# A minibinder at a basic surface of arsenate reductase

The starting design was a helical minibinder of 63 residues, seated against an arginine-rich patch of arsenate reductase (glutaredoxin) from Pseudomonadota. All structures and binding outcomes described here were computed, and none was measured.

Target sequence: MITYTLYHNPRCSKSRQTLSLLEQHGITPNIVLYLKTPPSPAILASCLTALGLSPRALLRTQEEAYTTLNLASEQCTDAQLLQAMSDNPALIERPIVMKQTADSCQAILGRPPENVLQLLSQ

Starting binder: SVTADEMRKYLVPYFGGSKDPEDKADKSKELRGFFARHGLSPDSLVDFDQFRRLHAAYAAILQ

A model of the two together, with the target as the first chain:
């Protein structure tokens, strides 16, 4: 069984375009409105592993919380960054698409939205 | 009445909420396409009733 999950912000154009591309290819993803239901640090860690990214690569550095919480500090651990994103979900770069199969978990960041097509070319 | 381009310049910050220049540019491009699909060029005049309907229609996309 193959499942797709989209971490979605309806106010974000790239997030909507990524969803549209999935739908055009006959995929109805599980939608997580991550600003309303923030992913836990454990879920974020799983996403980052599948993305092949460090926590810092997922941070939106122009958000107020990035400055307020001093997240630029090199003393912030990965665990602290994950917790900060869970507590302040506006910090999370979007959209994230997760593809889960029986044997694997893959992810892409839909920036540009066409990256999602890489998940479909299996 | 205002032009469609003036309405777009109003709507970008009104519905924005993001300080990210890339997000703002994306929304501006999206609104130009939205107006074009409604038959509006940048210089088209938008009266009060059209303004309200276009505002509501765009707000619905963001849901």
């Amino acid at each position: 069984m193959i499942t797709y999950t989209l971490y979605h912000n309806p106010r974000c154009s790239k997030s909507r375009q990524t969803l549209s591309l999935l739908e055009q290819h006959g995929i109805t993803p599980n939608i997580v409105l991550y600003l309303k239901t923030p992913p836990s640090p454990a879920i974020l860690a799983s996403c980052l592993t599948a993305l092949g990214l460090s926590p810092r690569a997922l941070l939106r550095t122009q958000e107020e919380a990035y400055t307020t919480l001093n997240l630029a500090s090199e003393q912030c651990t990965d665990a602290q960054l994950l917790q900060a994103m869970s507590d302040n979900p506006a910090l999370i770069e979007r959209p994230i698409v997760m593809k889960q199969t029986a044997d694997s978990c893959q992810a892409i960041l839909g920036r540009p939205p066409e990256n999602v097509l890489q998940l479909l070319s299996q | 009445s205002v032009t469609a381009d003036e309405m777009r310049k109003y709507l970008v910050p009104y519905f924005g909420g993001s300080k990210d220049p890339e997000d703002k540019a994306d929304k501006s491009k999206e609104l130009r396409g939205f107006f074009a699909r409604h038959g509006l060029s940048p210089d088209s005049l938008v009266d009060f009733d059209q303004f309200r309907r276009l505002h509501a229609a765009y707000a619905a996309i963001l849901q």

The binder's second helix presented an acidic face. Its E22 formed salt bridges with target K14 and R111, D23 with target R60, R94 and R111, D26 with target K14, and E30 with target R16. In the preceding loop, binder S18 and D20 engaged target R60. Binder F15 and K27 hydrogen-bonded to target R11, while I61 and L62 of the third helix rested against target R16 and R11, respectively.

Each mutant carried changes to the binder and was compared with the template, the best design up to that point.

## The acidic helix and its flanking contacts

E22→D/I61→Y was predicted to be strongly deleterious. The mutant could not be placed reliably on the target, so its contacts were unknown. Aspartate keeps the charge of glutamate but may have been too short to reach target K14 and R111, and tyrosine may have been too bulky beside target R16.

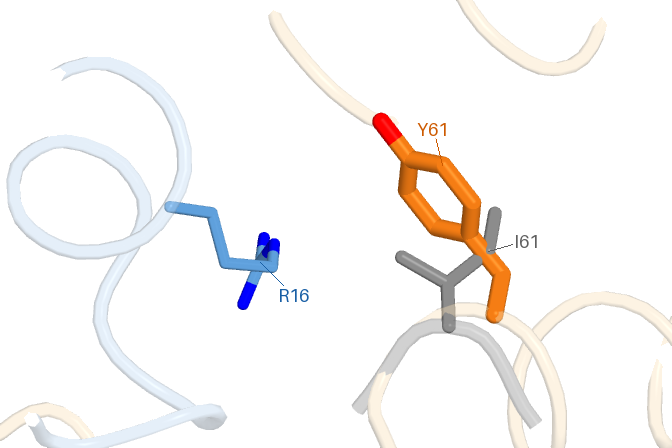
I61→Y is overlaid on the template's pose near target R16, with the old side chain gray, the new one orange and the target's residue blue. Only one of the repeated predictions is pictured each time, with dashes for its possible hydrogen bonds; only those that persist from model to model count as bonds in the text.

E22→M/L62→I also came out as strongly deleterious in the prediction, with no dependable binding mode. Methionine could not form the salt bridges of binder E22, and isoleucine, which branches closer to the backbone than leucine, may have fitted target R11 less well. Either change could have been responsible.

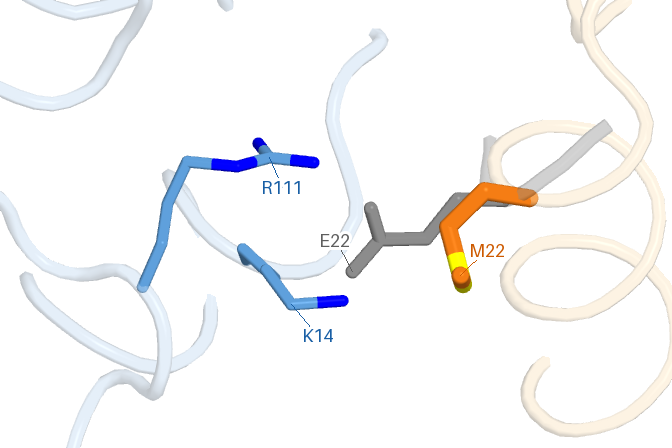
E22→M is laid onto the template's pose beside target K14 and R111.

For D23→N/E30→R, the predicted effect was strongly deleterious, and the binder's placement became uncertain. Asparagine removed the charge that had paired with target R60, R94 and R111, while arginine put a positive charge where binder E30 had met target R16. Both plausibly spoiled the electrostatic match.

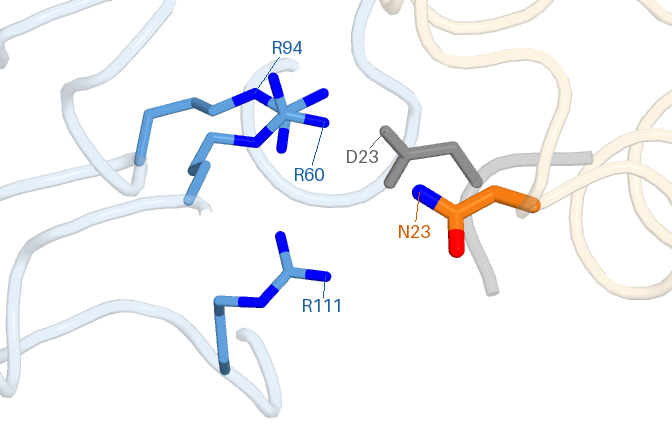
D23→N is superimposed on the template's pose among target R60, R94 and R111.

## The loops and the contacts with target R11 and R16

K19→D/Q63→D was predicted to be deleterious. Binder K19 and Q63, both in loops, had only grazed target Q62 and P10, respectively. Such light contacts did not explain why the mutant lacked a reliable pose, but extra negative charge was evidently no general recipe for this basic site.

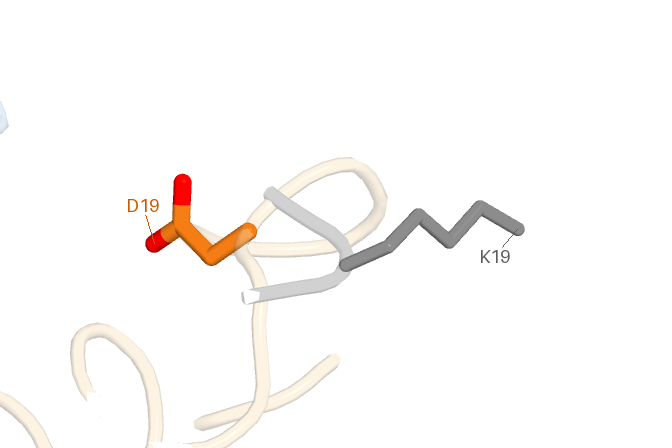
K19→D is overlaid on the template's pose, with no target residue near enough to draw.

A strongly deleterious prediction followed for D20→P/I61→V, again without a trustworthy pose. Binder D20 had formed a salt bridge with target R60 and leaned against target Q62. Proline removes that charge and restricts the backbone, while valine offers less surface to target R16, so either could have contributed.

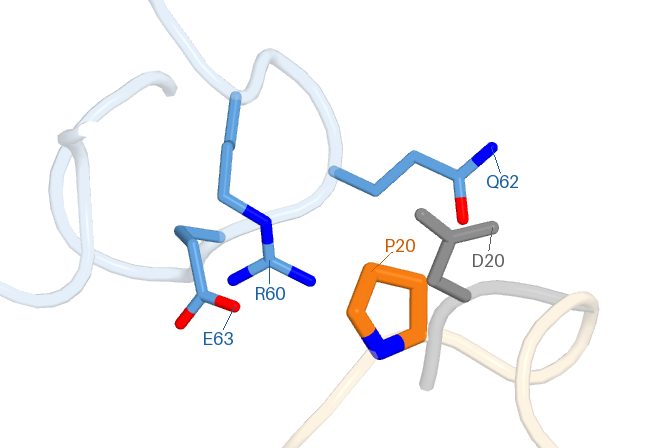
D20→P is laid onto the template's pose near target R60, Q62 and E63.

The single change E30→D was predicted to be strongly deleterious. Binder E30 had paired with target R16, and shortening it by one methylene group left no well-defined complex. Without new contacts to inspect, the cause remained unclear.

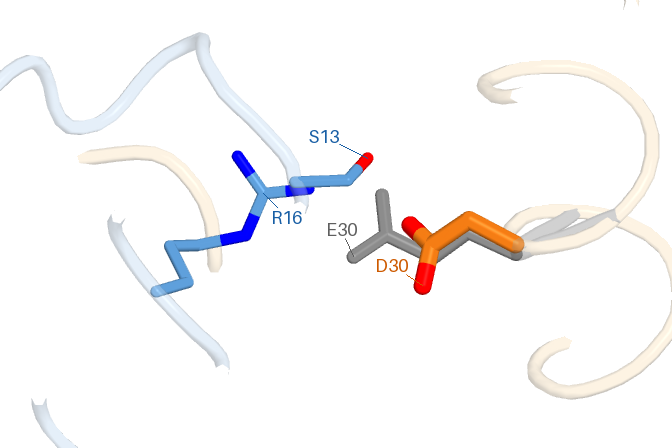
E30→D is superimposed on the template's pose beside target S13 and R16.

With F15→N/D26→S, the prediction was strongly deleterious and the pose unresolved. Serine gave up the salt bridge from binder D26 to target K14. Binder F15 had bonded to target R11 through its backbone, which asparagine could in principle also do, although losing the ring may have disturbed the first helix.

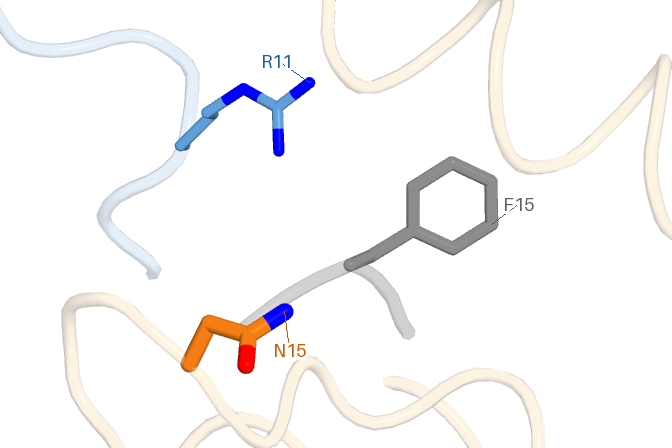
F15→N is overlaid on the template's pose next to target R11.

P13→V/E30→D was predicted to be beneficial, and this mutant became the template. Binder D30 kept the salt bridge with target R16 and also nestled against target S13, while binder D20 lost its bridge to target R60. Neither proline nor valine at binder position 13 made a lasting contact with the target.

Since E30→D had fared badly alone, valine made the difference in this pairing. Replacing a helical proline may have let the binder settle in a way that suited the shorter acid, though P13→V was never tried by itself.

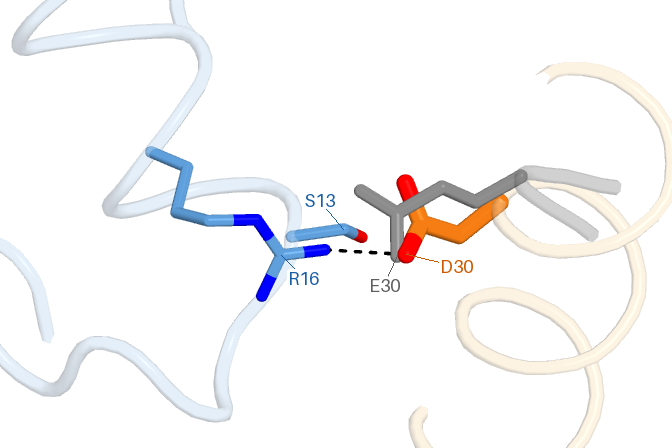
E30→D is shown with target S13 and R16.

On this template, E22→D/I61→A was predicted to be strongly deleterious, and no convincing pose emerged. As in the first mutant, a shorter acid may have fallen short of target K14 and R111. Alanine also removed most of the side chain that had lain against target R16, and the two effects could not be separated.

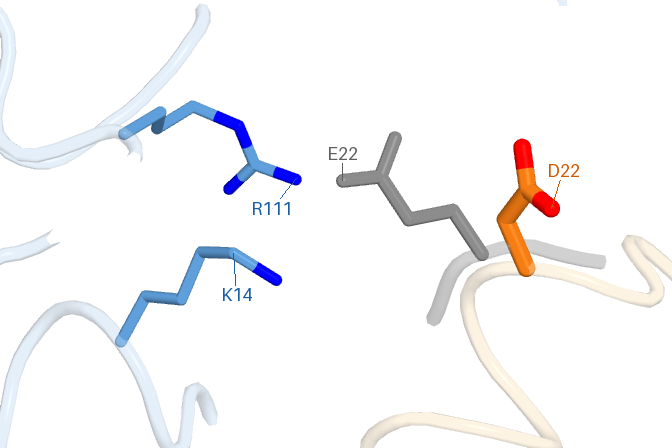
E22→D is laid onto the template's pose near target K14 and R111.

## The outlying loop and the region around target R11

The prediction for S41→T/D43→S was beneficial, and both changes were carried forward. Neither loop position touched the target consistently, before or after, but binder D20 regained its salt bridge with target R60. An indirect effect on the binder's shape or seating was possible, with no way to credit either change individually.

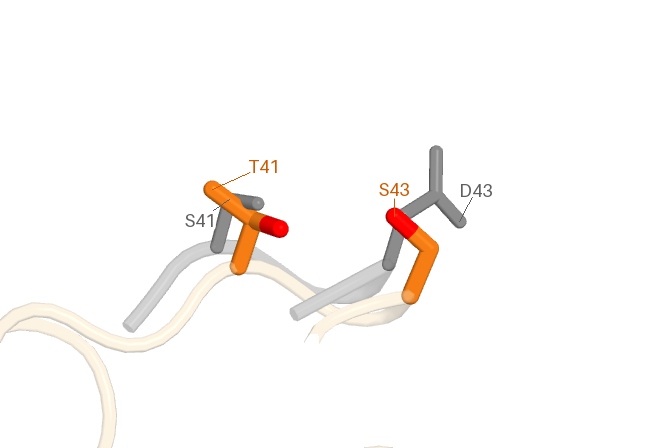
S41→T/D43→S is shown, with no target residue close enough to draw.

K27→M was predicted to be beneficial and joined the template. Binder K27 had hydrogen-bonded to the backbone of target R11, but it had also held a positive charge close to target R16. Methionine, similarly long but uncharged, only brushed target R11. Relief from repulsion probably outweighed the lost hydrogen bond, which illustrates how a residue can make a good contact and still be a net cost.

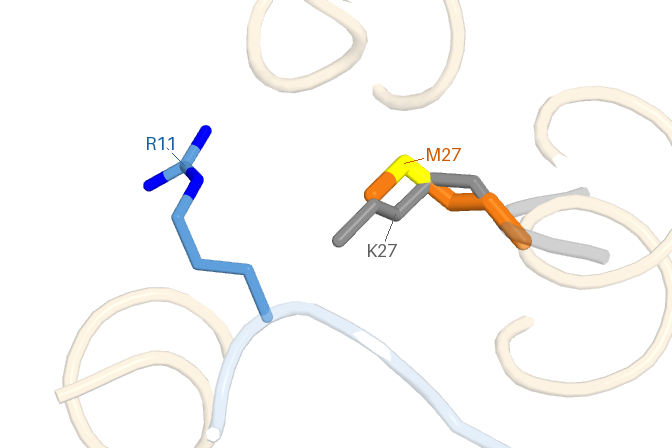
K27→M is shown beside target R11.

F15→H/Q50→T was neutral in the prediction, so the template stayed as it was. Binder H15 preserved the backbone hydrogen bond to target R11, and binder position 50 had no persistent contact in either form. Binder P21 gained packing against target Q62, and binder D26 a salt bridge with target R111, without apparent advantage.

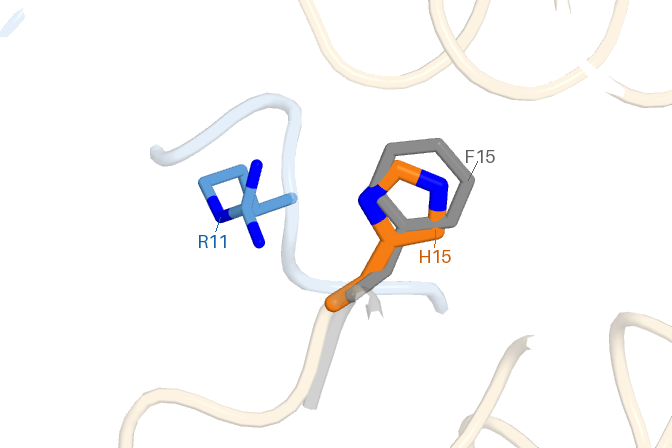
F15→H is shown next to target R11.

## The central aspartates and the surrounding positions

D23→S/I61→L was predicted to be strongly deleterious, leaving the binder without a reliable placement. In this template, D23 bridged target R60 and R94, a role that a small neutral serine was unlikely to fill. Leucine also reshaped the side chain facing target R16 and may have shared the blame.

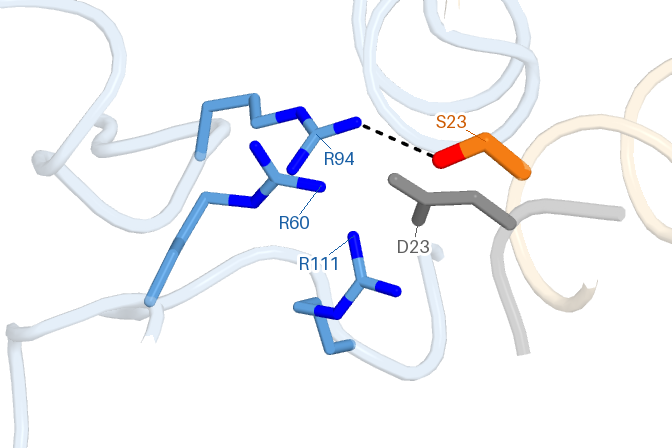
D23→S is overlaid on the template's pose among target R60, R94 and R111.

For D26→W/Y58→E, the computed effect was strongly deleterious, and the binder adopted a different pose. Binder D26 had paired with target K14, whereas W26 lay against target L33, L35 and K36. Binder Y58 had only skimmed target R16, whereas E58 formed a salt bridge with target R11. These new contacts apparently did not compensate for leaving the original arrangement.

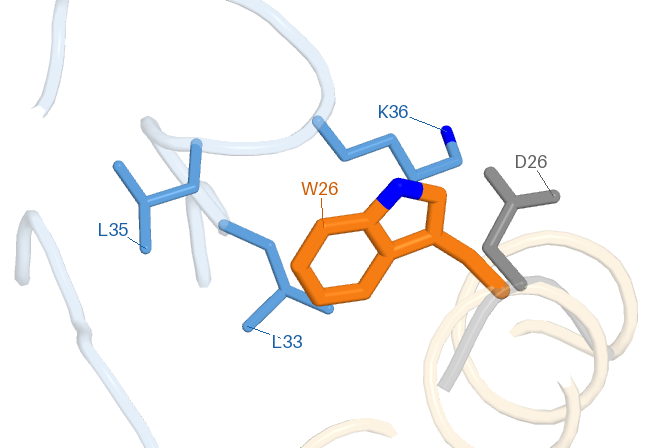
D26→W is shown near target L33, L35 and K36, with the old binder laid onto the new pose.

Taken alone, F15→H was predicted to be neutral and was not kept. The hydrogen bond to target R11 again survived, as might be expected when a contact uses the backbone and one aromatic ring replaces another.

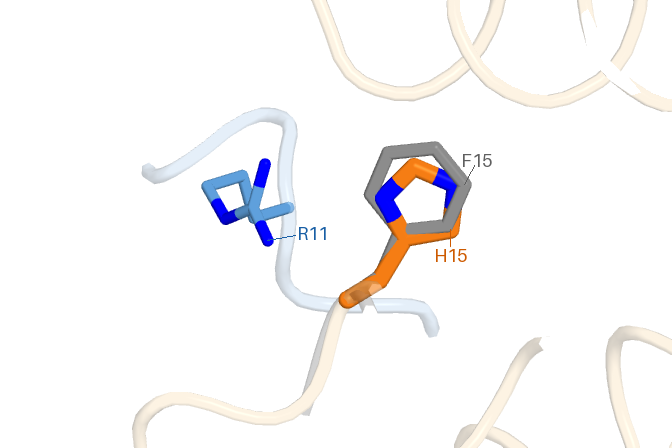
The single change F15→H is shown with target R11.

G17→D/D30→E gave a deleterious prediction. Binder G17 had made no stable contact, and D17 scarcely reached target R11. Binder E30 kept the salt bridge with target R16 but exchanged packing against target S13 for a hydrogen bond. Elsewhere, binder D23 gained a bridge to target R111, while binder D20 lost its bridge to target R60 and came near the like-charged target E93. Replacing a flexible glycine may have strained the loop, or the longer acid may have shifted the helix.

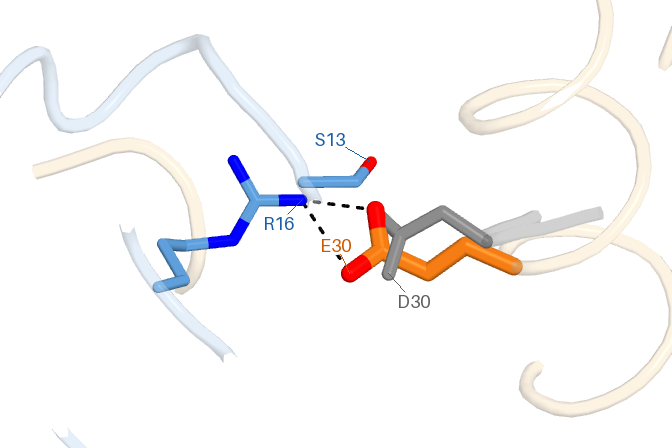
D30→E is shown with target S13 and R16.

H55→F was predicted to be neutral, and the template was retained. Neither side chain at this position in the binder's third helix held a contact with the target, consistent with the lack of effect.

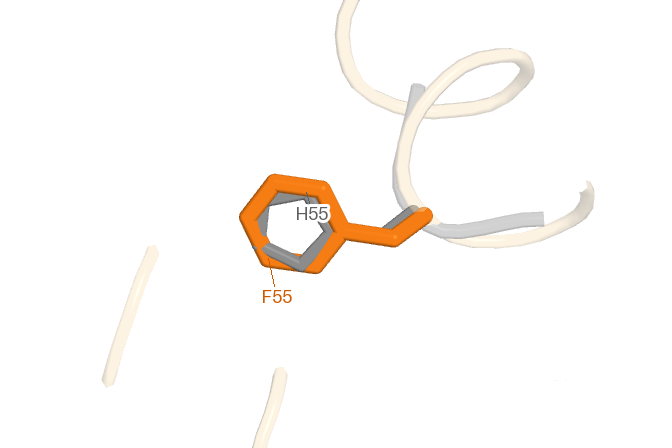
H55→F is shown, with no target residue near enough to draw.

## The interface as a whole

The best design carried P13→V/K27→M/E30→D/S41→T/D43→S. Together, these changes were predicted to be strongly beneficial relative to the starting design.

Final binder: SVTADEMRKYLVVYFGGSKDPEDKADMSKDLRGFFARHGLTPSSLVDFDQFRRLHAAYAAILQ

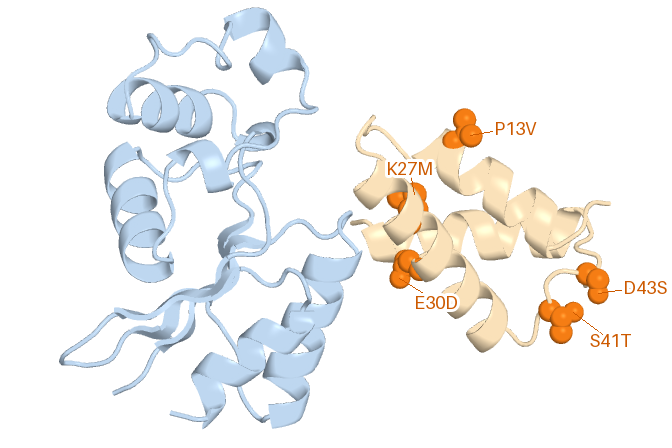
The final complex is shown with the target pale blue, the binder pale orange and the side chains that differ from the start as orange spheres.

The predictions favored a binder with precisely placed acids: D20 facing target R60, E22 facing target K14 and R111, D23 facing target R60 and R94, and D26 facing target K14. Binder position 30 supplied another acid for target R16, with aspartate favored only in the company of binder V13. Beside these charges, the aliphatic binder residues I61 and L62 covered target R16 and R11. Most of these positions were changed only in pairs, so their individual importance remained an inference.

At binder position 27, the predictions preferred uncharged methionine to a lysine near target R16. Binder position 15 accepted phenylalanine or histidine for its backbone bond to target R11, and binder T41 and S43 were favored together away from the interface. The predictions argued against neutralizing or reversing the interface acids, shortening binder E22, reshaping binder I61 and L62, or adding acids at the rim merely because the site was basic.